The target is an IstB-like ATP-binding domain-containing protein from Bacillaceae.

Target sequence: MKQVIDTYCESLKLSTIQSEWRTLTKEASKDNTPYHAFLEKLLEMENQARIERSRQTLLKLARLPFRKTLDTFMTLSIFF

Starting antibody Fv, with each chain numbered sequentially: VH: QVQLQQSGAELARPGASVKLSCKASGYTFTKYDMNWVKQRTGQGLEWIGEINPKSGRAYYNEKFKGKATLTADKSSSTAYMQLSSLTSEDSAVYFCTRGHSSTSSDYDYLAYWGQGTLVTVSA VL: QAVVTQESALTTSPGETVTLTCRSSTGAVTEDQDPNWVQEKPDHLFTGLIGGTSNRIPGVPARFSGSLIGDKAALTITGAQTEDEAIYFCALDTDPDWVFGGGTKLTVL

Co-folded model of the target and the binder:
């Protein structure tokens, strides 16, 4: 039941949802959050975490010397 | 081996605040929720709340909202609980105990406990 | 809020089998409530025994087992020993809070 949620988060690479879903479920239950708002919150958190990871990667690339940035560009593209 | 080392006993006056600490070792601090539990002398256990140390998000038992504030310091692997506006009803032993994993499926939630911190509130 | 109820006290003898129970005021105890069992020994020494209904925590003696029996969670000590004299708490995750039972004082004569 609840352990299945963790298993799916692992297999789907939803690490932010996996970290937060228990606490957010408790908050939603206490606040009588509509189901769609709860789902939106989980998806938003995961999406924003992915955007921030991509942003941090681009910032690291911008700090590399010009020659290193060109040489490593294809390697970083594998991870997007 | 999981260890939770709590801060020493507190003696406080009514109306004061105290901040208790729980230093974790033997596991990755940010991968598990931390829980706090109250035990009054000769009484059962009351769950106060939990904190996710990675995000800092906390959830509280309604009975302890406004009384307890949970925080965590990732760099020192230490969880904190502040008790405010102390009364004699807050005199108890307080425990930290490791909760659910935030990175995997688990069954060892509430299995590892600190040694407890005695808080005494007297006029 | 849910109330979690345990026997207040039980007495057993070395070598006997004893079962402690844990019930919820809101209905049957299920695996979704993350039932677990914790032992308290003198000077506030708390250790987990069982989590996920029946999963023994590493290092816990094999004589401790957990199950669901009817509407309750159960902790069974098969072949009780004198060092098992302690207070045993169950805890349930009862939407939305963790709730502990009142504890069972086990005496081993």
């Amino acid at each position: 039941m609840k352990q299945v949620i963790d298993t799916y988060c692992e297999s789907l690479k939803l690490s932010t949802i996996q970290s937060e879903w228990r606490t957010l479920t408790k908050e939603a239950s206490k606040d009588n959050t509509p189901y769609h708002a709860f789902l939106e919150k989980l998806l938003e958190m995961e999406n924003q975490a992915r955007i921030e990871r991509s942003r941090q990667t681009l910032l690291k690339l911008a700090r590399l010397p010009f020659r290193k940035t060109l040489d490593t560009f294809m390697t970083l593209s594998i991870f997007f | 081996q999981v260890q939770l080392q709590q801060s020493g006993a507190e003696l406080a006056r009514p109306g004061a605040s105290v901040k208790l600490s729980c230093k974790a070792s033997g596991y990755t601090f940010t991968k598990y929720d931390m829980n706090w539990v109250k035990q009054r002398t000769g009484q059962g256990l009351e769950w106060i709340g939990e904190i996710n140390p990675k995000s800092g998000r906390a959830y509280y038992n309604e009975k302890f909202k406004g009384k307890a504030t949970l925080t965590a310091d990732k760099s020192s692997s230490t969880a904190y609980m502040q008790l405010s506006s102390l009364t004699s009803e807050d005199s108890a032993v307080y425990f930290c105990t490791r909760g659910h994993s935030s990175t995997s499926s688990d069954y060892d939630y509430l299995a590892y406990w600190g040694q407890g911190t005695l808080v005494t509130v007297s006029a | 809020q849910a109330v979690v109820t345990q026997e207040s006290a039980l007495t057993t003898s070395p070598g006997e089998t004893v079962t402690l129970t844990c019930r919820s005021s809101t209905g049957a105890v299920t695996e979704d409530q993350d039932p677990n069992w914790v032992q308290e020994k003198p000077d506030h020494l708390f250790t987990g025994l069982i989590g996920g209904t029946s999963n023994r925590i590493p290092g816990v003696p094999a004589r401790f087992s957990g199950s669901l029996i009817g509407d309750k969670a159960a902790l069974t000590i098969t072949g009780a020993q004198t060092e098992d004299e302690a207070i045993y708490f169950c805890a349930l995750d009862t939407d939305p809070d963790w709730v502990f039972g009142g504890g069972t004082k086990l005496t081993v004569l």

All structures and effects on binding described here are computed, and none has been measured by experiment.

The first candidate carries light-chain D93N, and the model expects binding to fall sharply. In the starting design, Asp93 of CDR-L3 forms a salt bridge with Lys2 of the target. Asparagine is almost the same size and can still form hydrogen bonds, but it has no charge, and the mutant yields no reliable bound structure. Because the shape changes so little, the likely cause is the loss of the negative charge beside the lysine. The starting sequence remains the working design.

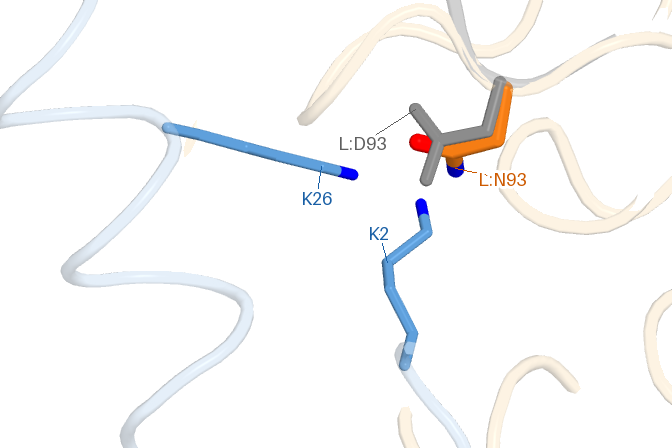
Light-chain D93N, laid onto the earlier design's pose near target Lys2 and Lys26, with the old side chain in gray, the new one in orange and target residues in blue. These views use one predicted model apiece and draw its polar contacts as dashes; the text goes by what most predictions agree on, which may be fewer bonds.

Light-chain D95L is predicted to lower affinity. Asp95, in the same loop, only grazes target Ser29, and with leucine in its place the model cannot dock the antibody with confidence. That faint contact hardly explains the loss. Possibly a hydrophobic side chain is a poor substitute for an acid so near the target's lysines. Asp95 stays for now.

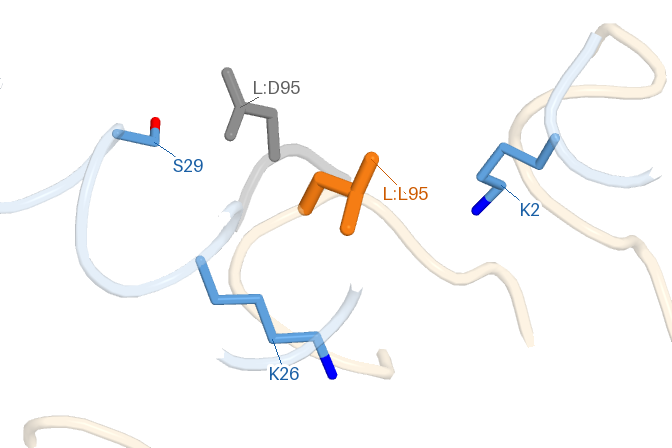
Light-chain D95L, shown with target Lys2, Lys26 and Ser29.

For light-chain D32Q, the computed change in binding is a decrease. Asp32 of CDR-L1 hydrogen bonds to target Lys2 through its backbone, and the glutamine variant has no dependable binding mode. Glutamine has the same backbone atoms, so the effect presumably comes from the side chain, which is longer and uncharged and may hold the loop differently. The mutation is discarded.

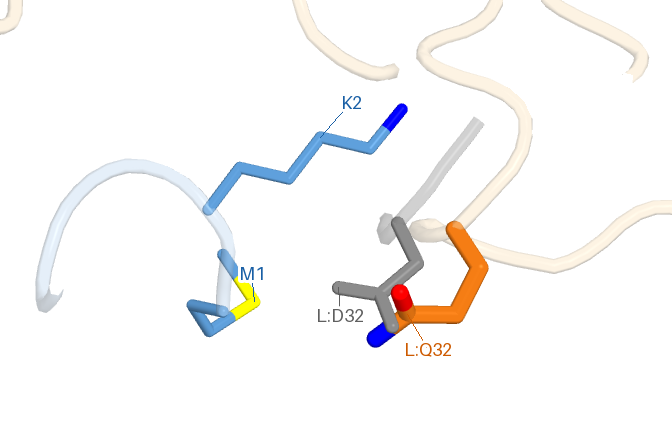
Light-chain D32Q, shown with target Met1 and Lys2.

The next mutation modeled is light-chain D95E, and it appears to enhance binding. Where aspartate only brushes target Ser29, glutamate forms a salt bridge with target Lys2. It has the same charge and one more methylene group, which seems to supply the reach needed to meet the lysine. Leucine, by comparison, could offer no such pairing. This candidate becomes the working design.

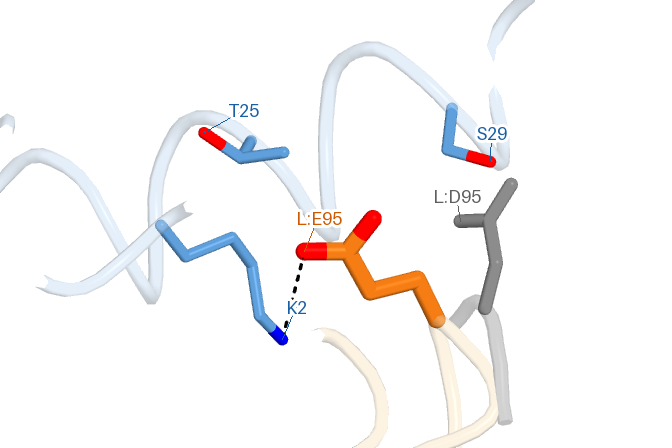
Light-chain D95E, shown with target Lys2, Thr25 and Ser29.

With heavy-chain T103V, predicted affinity roughly matches that of the working design. Thr103 in CDR-H3 lies only loosely against target Glu10 and Gln18, and valine does the same. Both residues branch at the beta carbon, so the mutation essentially trades a hydroxyl for a methyl group. The hydroxyl seems to contribute little here, and with nothing gained, threonine is retained.

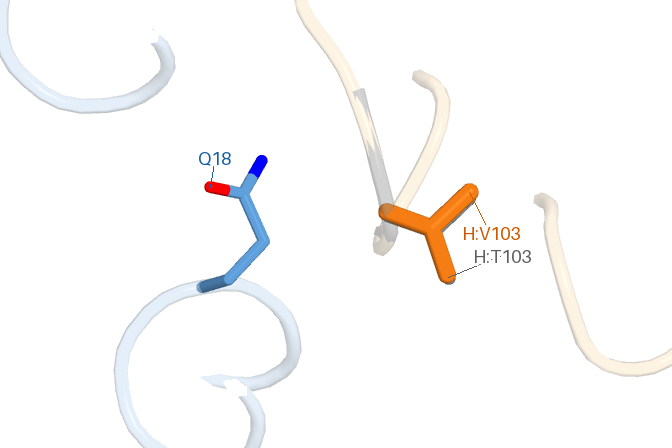
Heavy-chain T103V, shown with target Gln18.

Predicted affinity for the heavy-chain K54R candidate stays about the same. Lys54 of CDR-H2 makes only glancing contact with target Ser19, as does arginine. The guanidinium group could donate more hydrogen bonds than the lysine amine, but it finds no new partner on the target. The working design is unchanged.

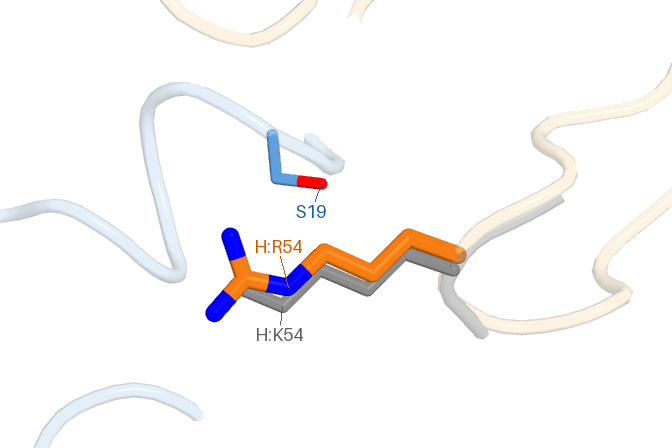
Heavy-chain K54R, shown with target Ser19.

For light-chain D34E, the model expects binding to rise. Asp34 in CDR-L1 forms a salt bridge with target Lys2. The longer glutamate instead rests against Lys2 and pairs its charge with target Arg22. Elsewhere, heavy-chain Glu50 loses its salt bridge to target Lys26, yet the balance is favorable. A plausible reading is that Lys2 already has acidic partners in light-chain Asp93 and Glu95, so this carboxylate is more useful on another basic residue. The mutation joins D95E in the working design.

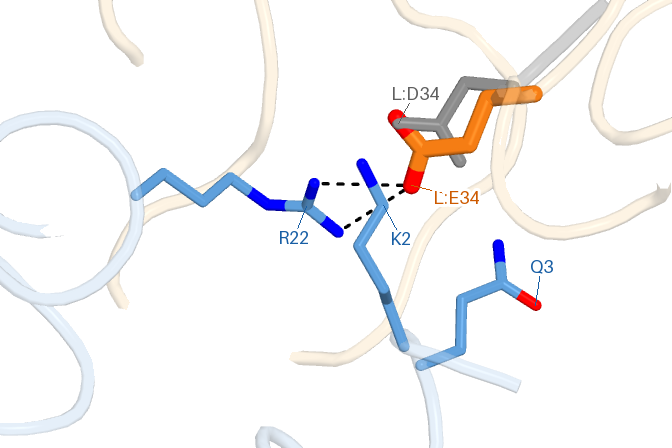
Light-chain D34E, shown with target Lys2, Gln3 and Arg22.

Heavy-chain S105G is predicted to reduce affinity. Ser105 in CDR-H3 makes a backbone hydrogen bond to target Glu10, whereas glycine loses this bond and only skims target Gln3 and Asp6. The main-chain hydrogen bond between heavy-chain Ser102 and target Ser19 also disappears. Glycine allows the backbone much more freedom, and the loss of a bond some distance along the loop suggests that CDR-H3 has loosened or shifted. Serine is kept.

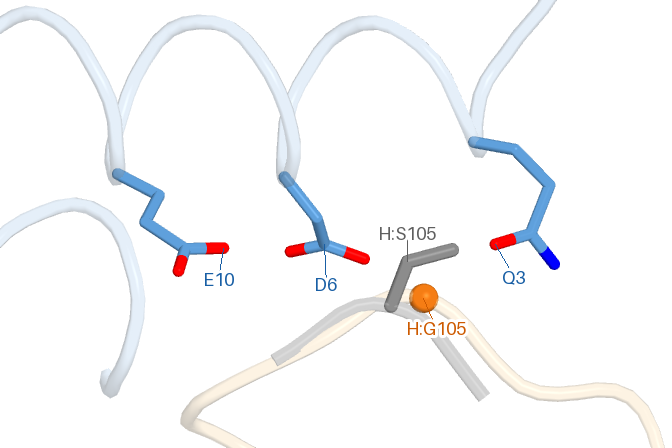
Heavy-chain S105G, shown with target Gln3, Asp6 and Glu10.

For light-chain E95K, the computed change in binding is a large decrease. Glu95 forms a salt bridge with target Lys2, and the lysine variant gives no trustworthy model of the complex. Reversing the charge removes an attraction and probably adds repulsion. The series at this position is consistent with a need for both charge and reach: glutamate does best, aspartate is too short for the bridge, and leucine and lysine cannot form it. Glu95 remains.

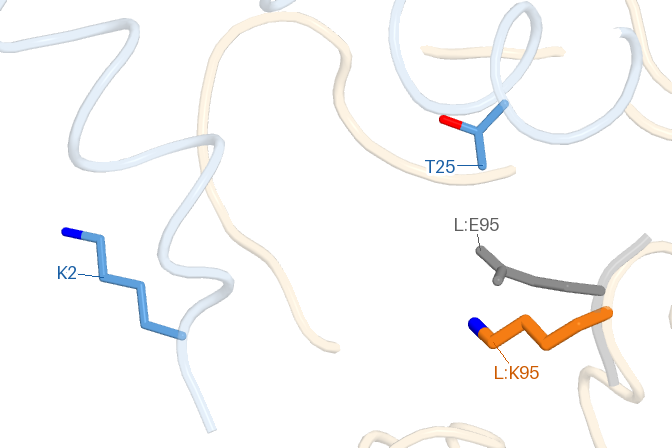
Light-chain E95K, shown with target Lys2 and Thr25.

Modeling heavy-chain D33Y indicates that it strengthens binding. Asp33 of CDR-H1 scarcely reaches target Thr23. Tyrosine hydrogen bonds both to Thr23 and to the backbone of target Ser19. Other contacts appear as well: heavy-chain Asn52 gains a hydrogen bond to target Glu20, and heavy-chain Ser105 settles against target Gln3 and Asp6. The ring appears to span a gap that aspartate leaves open, delivering a hydroxyl to polar groups on the target helix. The mutation is carried forward alongside the two light-chain glutamates.

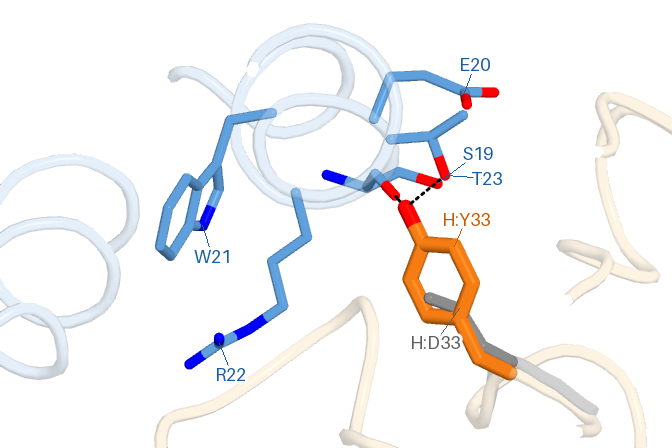
Heavy-chain D33Y, shown with the target segment from Ser19 to Thr23.

With heavy-chain S102Y, predicted affinity is far below that of the working design. Ser102 in CDR-H3 lies against target Ser19, and their backbones share a hydrogen bond. Tyrosine keeps the side-by-side contact but loses the bond. Although heavy-chain Tyr33 now leans on target Arg22, heavy-chain Asn52 gives up hydrogen bonds to target Ser19 and Glu20, and heavy-chain Arg57 loses its packing against target Leu24. Unlike position 33, this site is already close to the target, so the large ring probably pries neighboring contacts apart. The candidate is set aside.

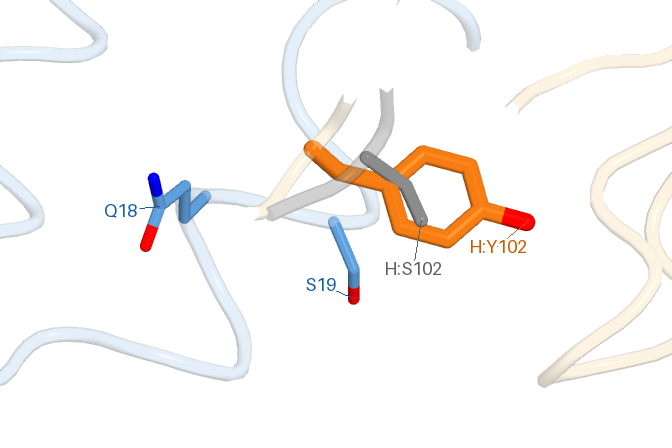
Heavy-chain S102Y, shown with target Gln18 and Ser19.

Predicted affinity for the heavy-chain D106Y candidate goes down. The backbone of Asp106, also in CDR-H3, hydrogen bonds to target Gln3. Tyrosine makes only marginal contact with Gln3, and the adjacent heavy-chain Ser105 stops packing against that residue too. The added bulk or the lost charge may displace this part of the loop, and a single substitution cannot distinguish the two. Aspartate is retained.

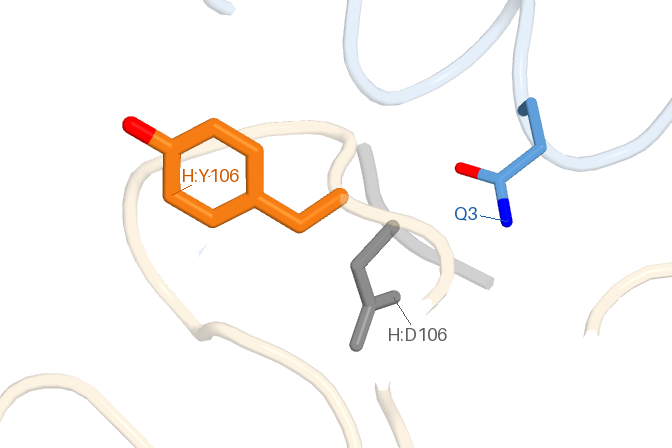
Heavy-chain D106Y, shown with target Gln3.

For heavy-chain K54W, the model expects binding to hold. Tryptophan, like the lysine it replaces, no more than brushes target Ser19. Since lysine, arginine and a large uncharged aromatic all behave alike, the position probably lies at the rim of the interface, where a side chain has room but little to engage. The working design keeps Lys54.

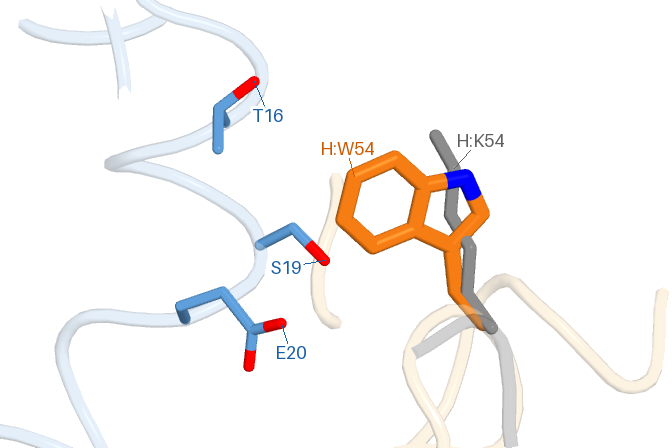
Heavy-chain K54W, shown with target Thr16, Ser19 and Glu20.

Heavy-chain S105V leaves predicted affinity essentially level. In the current working design, Ser105 sits against target Gln3 and Asp6. Valine preserves this packing and adds a backbone hydrogen bond to target Glu10, though without a clear benefit. Taken with the glycine result, this suggests that the position benefits from a side chain that supports the loop, but does not need the serine hydroxyl. The mutation is not adopted.

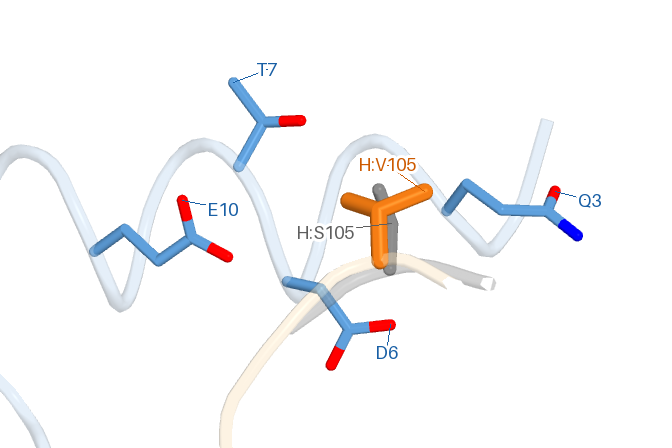
Heavy-chain S105V, shown with target Gln3, Asp6, Thr7 and Glu10.

For light-chain E31Q, the computed binding shows no appreciable change. Glu31 of CDR-L1 lies against target Met1, and glutamine touches it more lightly. Meanwhile, heavy-chain Ser105 exchanges its packing on target Gln3 and Asp6 for a hydrogen bond to Gln3. Glu31 has no salt bridge to lose, which may explain why replacing an acid with its amide is tolerated here and costly at light-chain Asp93. Glutamate stays.

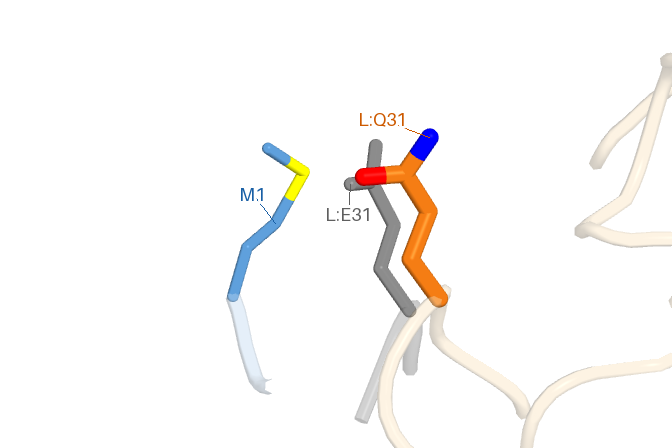
Light-chain E31Q, shown with target Met1.

The best design overall combines light-chain D34E/D95E with heavy-chain D33Y. It is predicted to bind far better than the starting antibody, and its interface is modeled with confidence.

Final sequence: VH: QVQLQQSGAELARPGASVKLSCKASGYTFTKYYMNWVKQRTGQGLEWIGEINPKSGRAYYNEKFKGKATLTADKSSSTAYMQLSSLTSEDSAVYFCTRGHSSTSSDYDYLAYWGQGTLVTVSA VL: QAVVTQESALTTSPGETVTLTCRSSTGAVTEDQEPNWVQEKPDHLFTGLIGGTSNRIPGVPARFSGSLIGDKAALTITGAQTEDEAIYFCALDTEPDWVFGGGTKLTVL

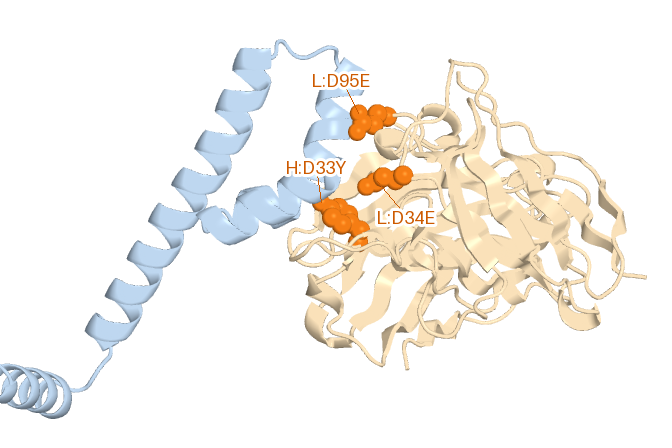
The whole final complex, with the target in pale blue, the antibody in pale orange and the side chains that differ from the start as orange spheres.

The predictions favor a binder that meets this target's basic residues with acids of suitable length. In the final model, light-chain Asp93 bridges target Lys2 and Lys26, Glu95 pairs with Lys2, and Glu34 reaches Arg22, while Asp32 holds Lys2 through hydrogen bonds and packing. Glutamate is preferred to aspartate at light-chain positions 34 and 95. Replacing the acid at light-chain 32, 93 or 95 with a neutral residue is disfavored, and a positive charge at 95 is strongly so.

Along the target helix from Ser19 to Lys30, the model favors polar and aromatic side chains. Heavy-chain Tyr33 bonds to Ser19 and Thr23, supported by Glu50, Asn52 and Ser55. Heavy-chain Arg57 pairs with target Glu20 and Glu27, Tyr59 lies across Lys26, Glu27 and Lys30, and Glu62 pairs with Lys30, although these supporting residues were not varied.

In CDR-H3, the predictions favor compact residues that preserve backbone hydrogen bonds: serine at 102, serine or valine at 105, and aspartate at 106. They argue against tyrosine at 102 or 106 and glycine at 105. Heavy-chain positions 54 and 103 and light-chain position 31 tolerate the mutations tried, but offer no predicted gain.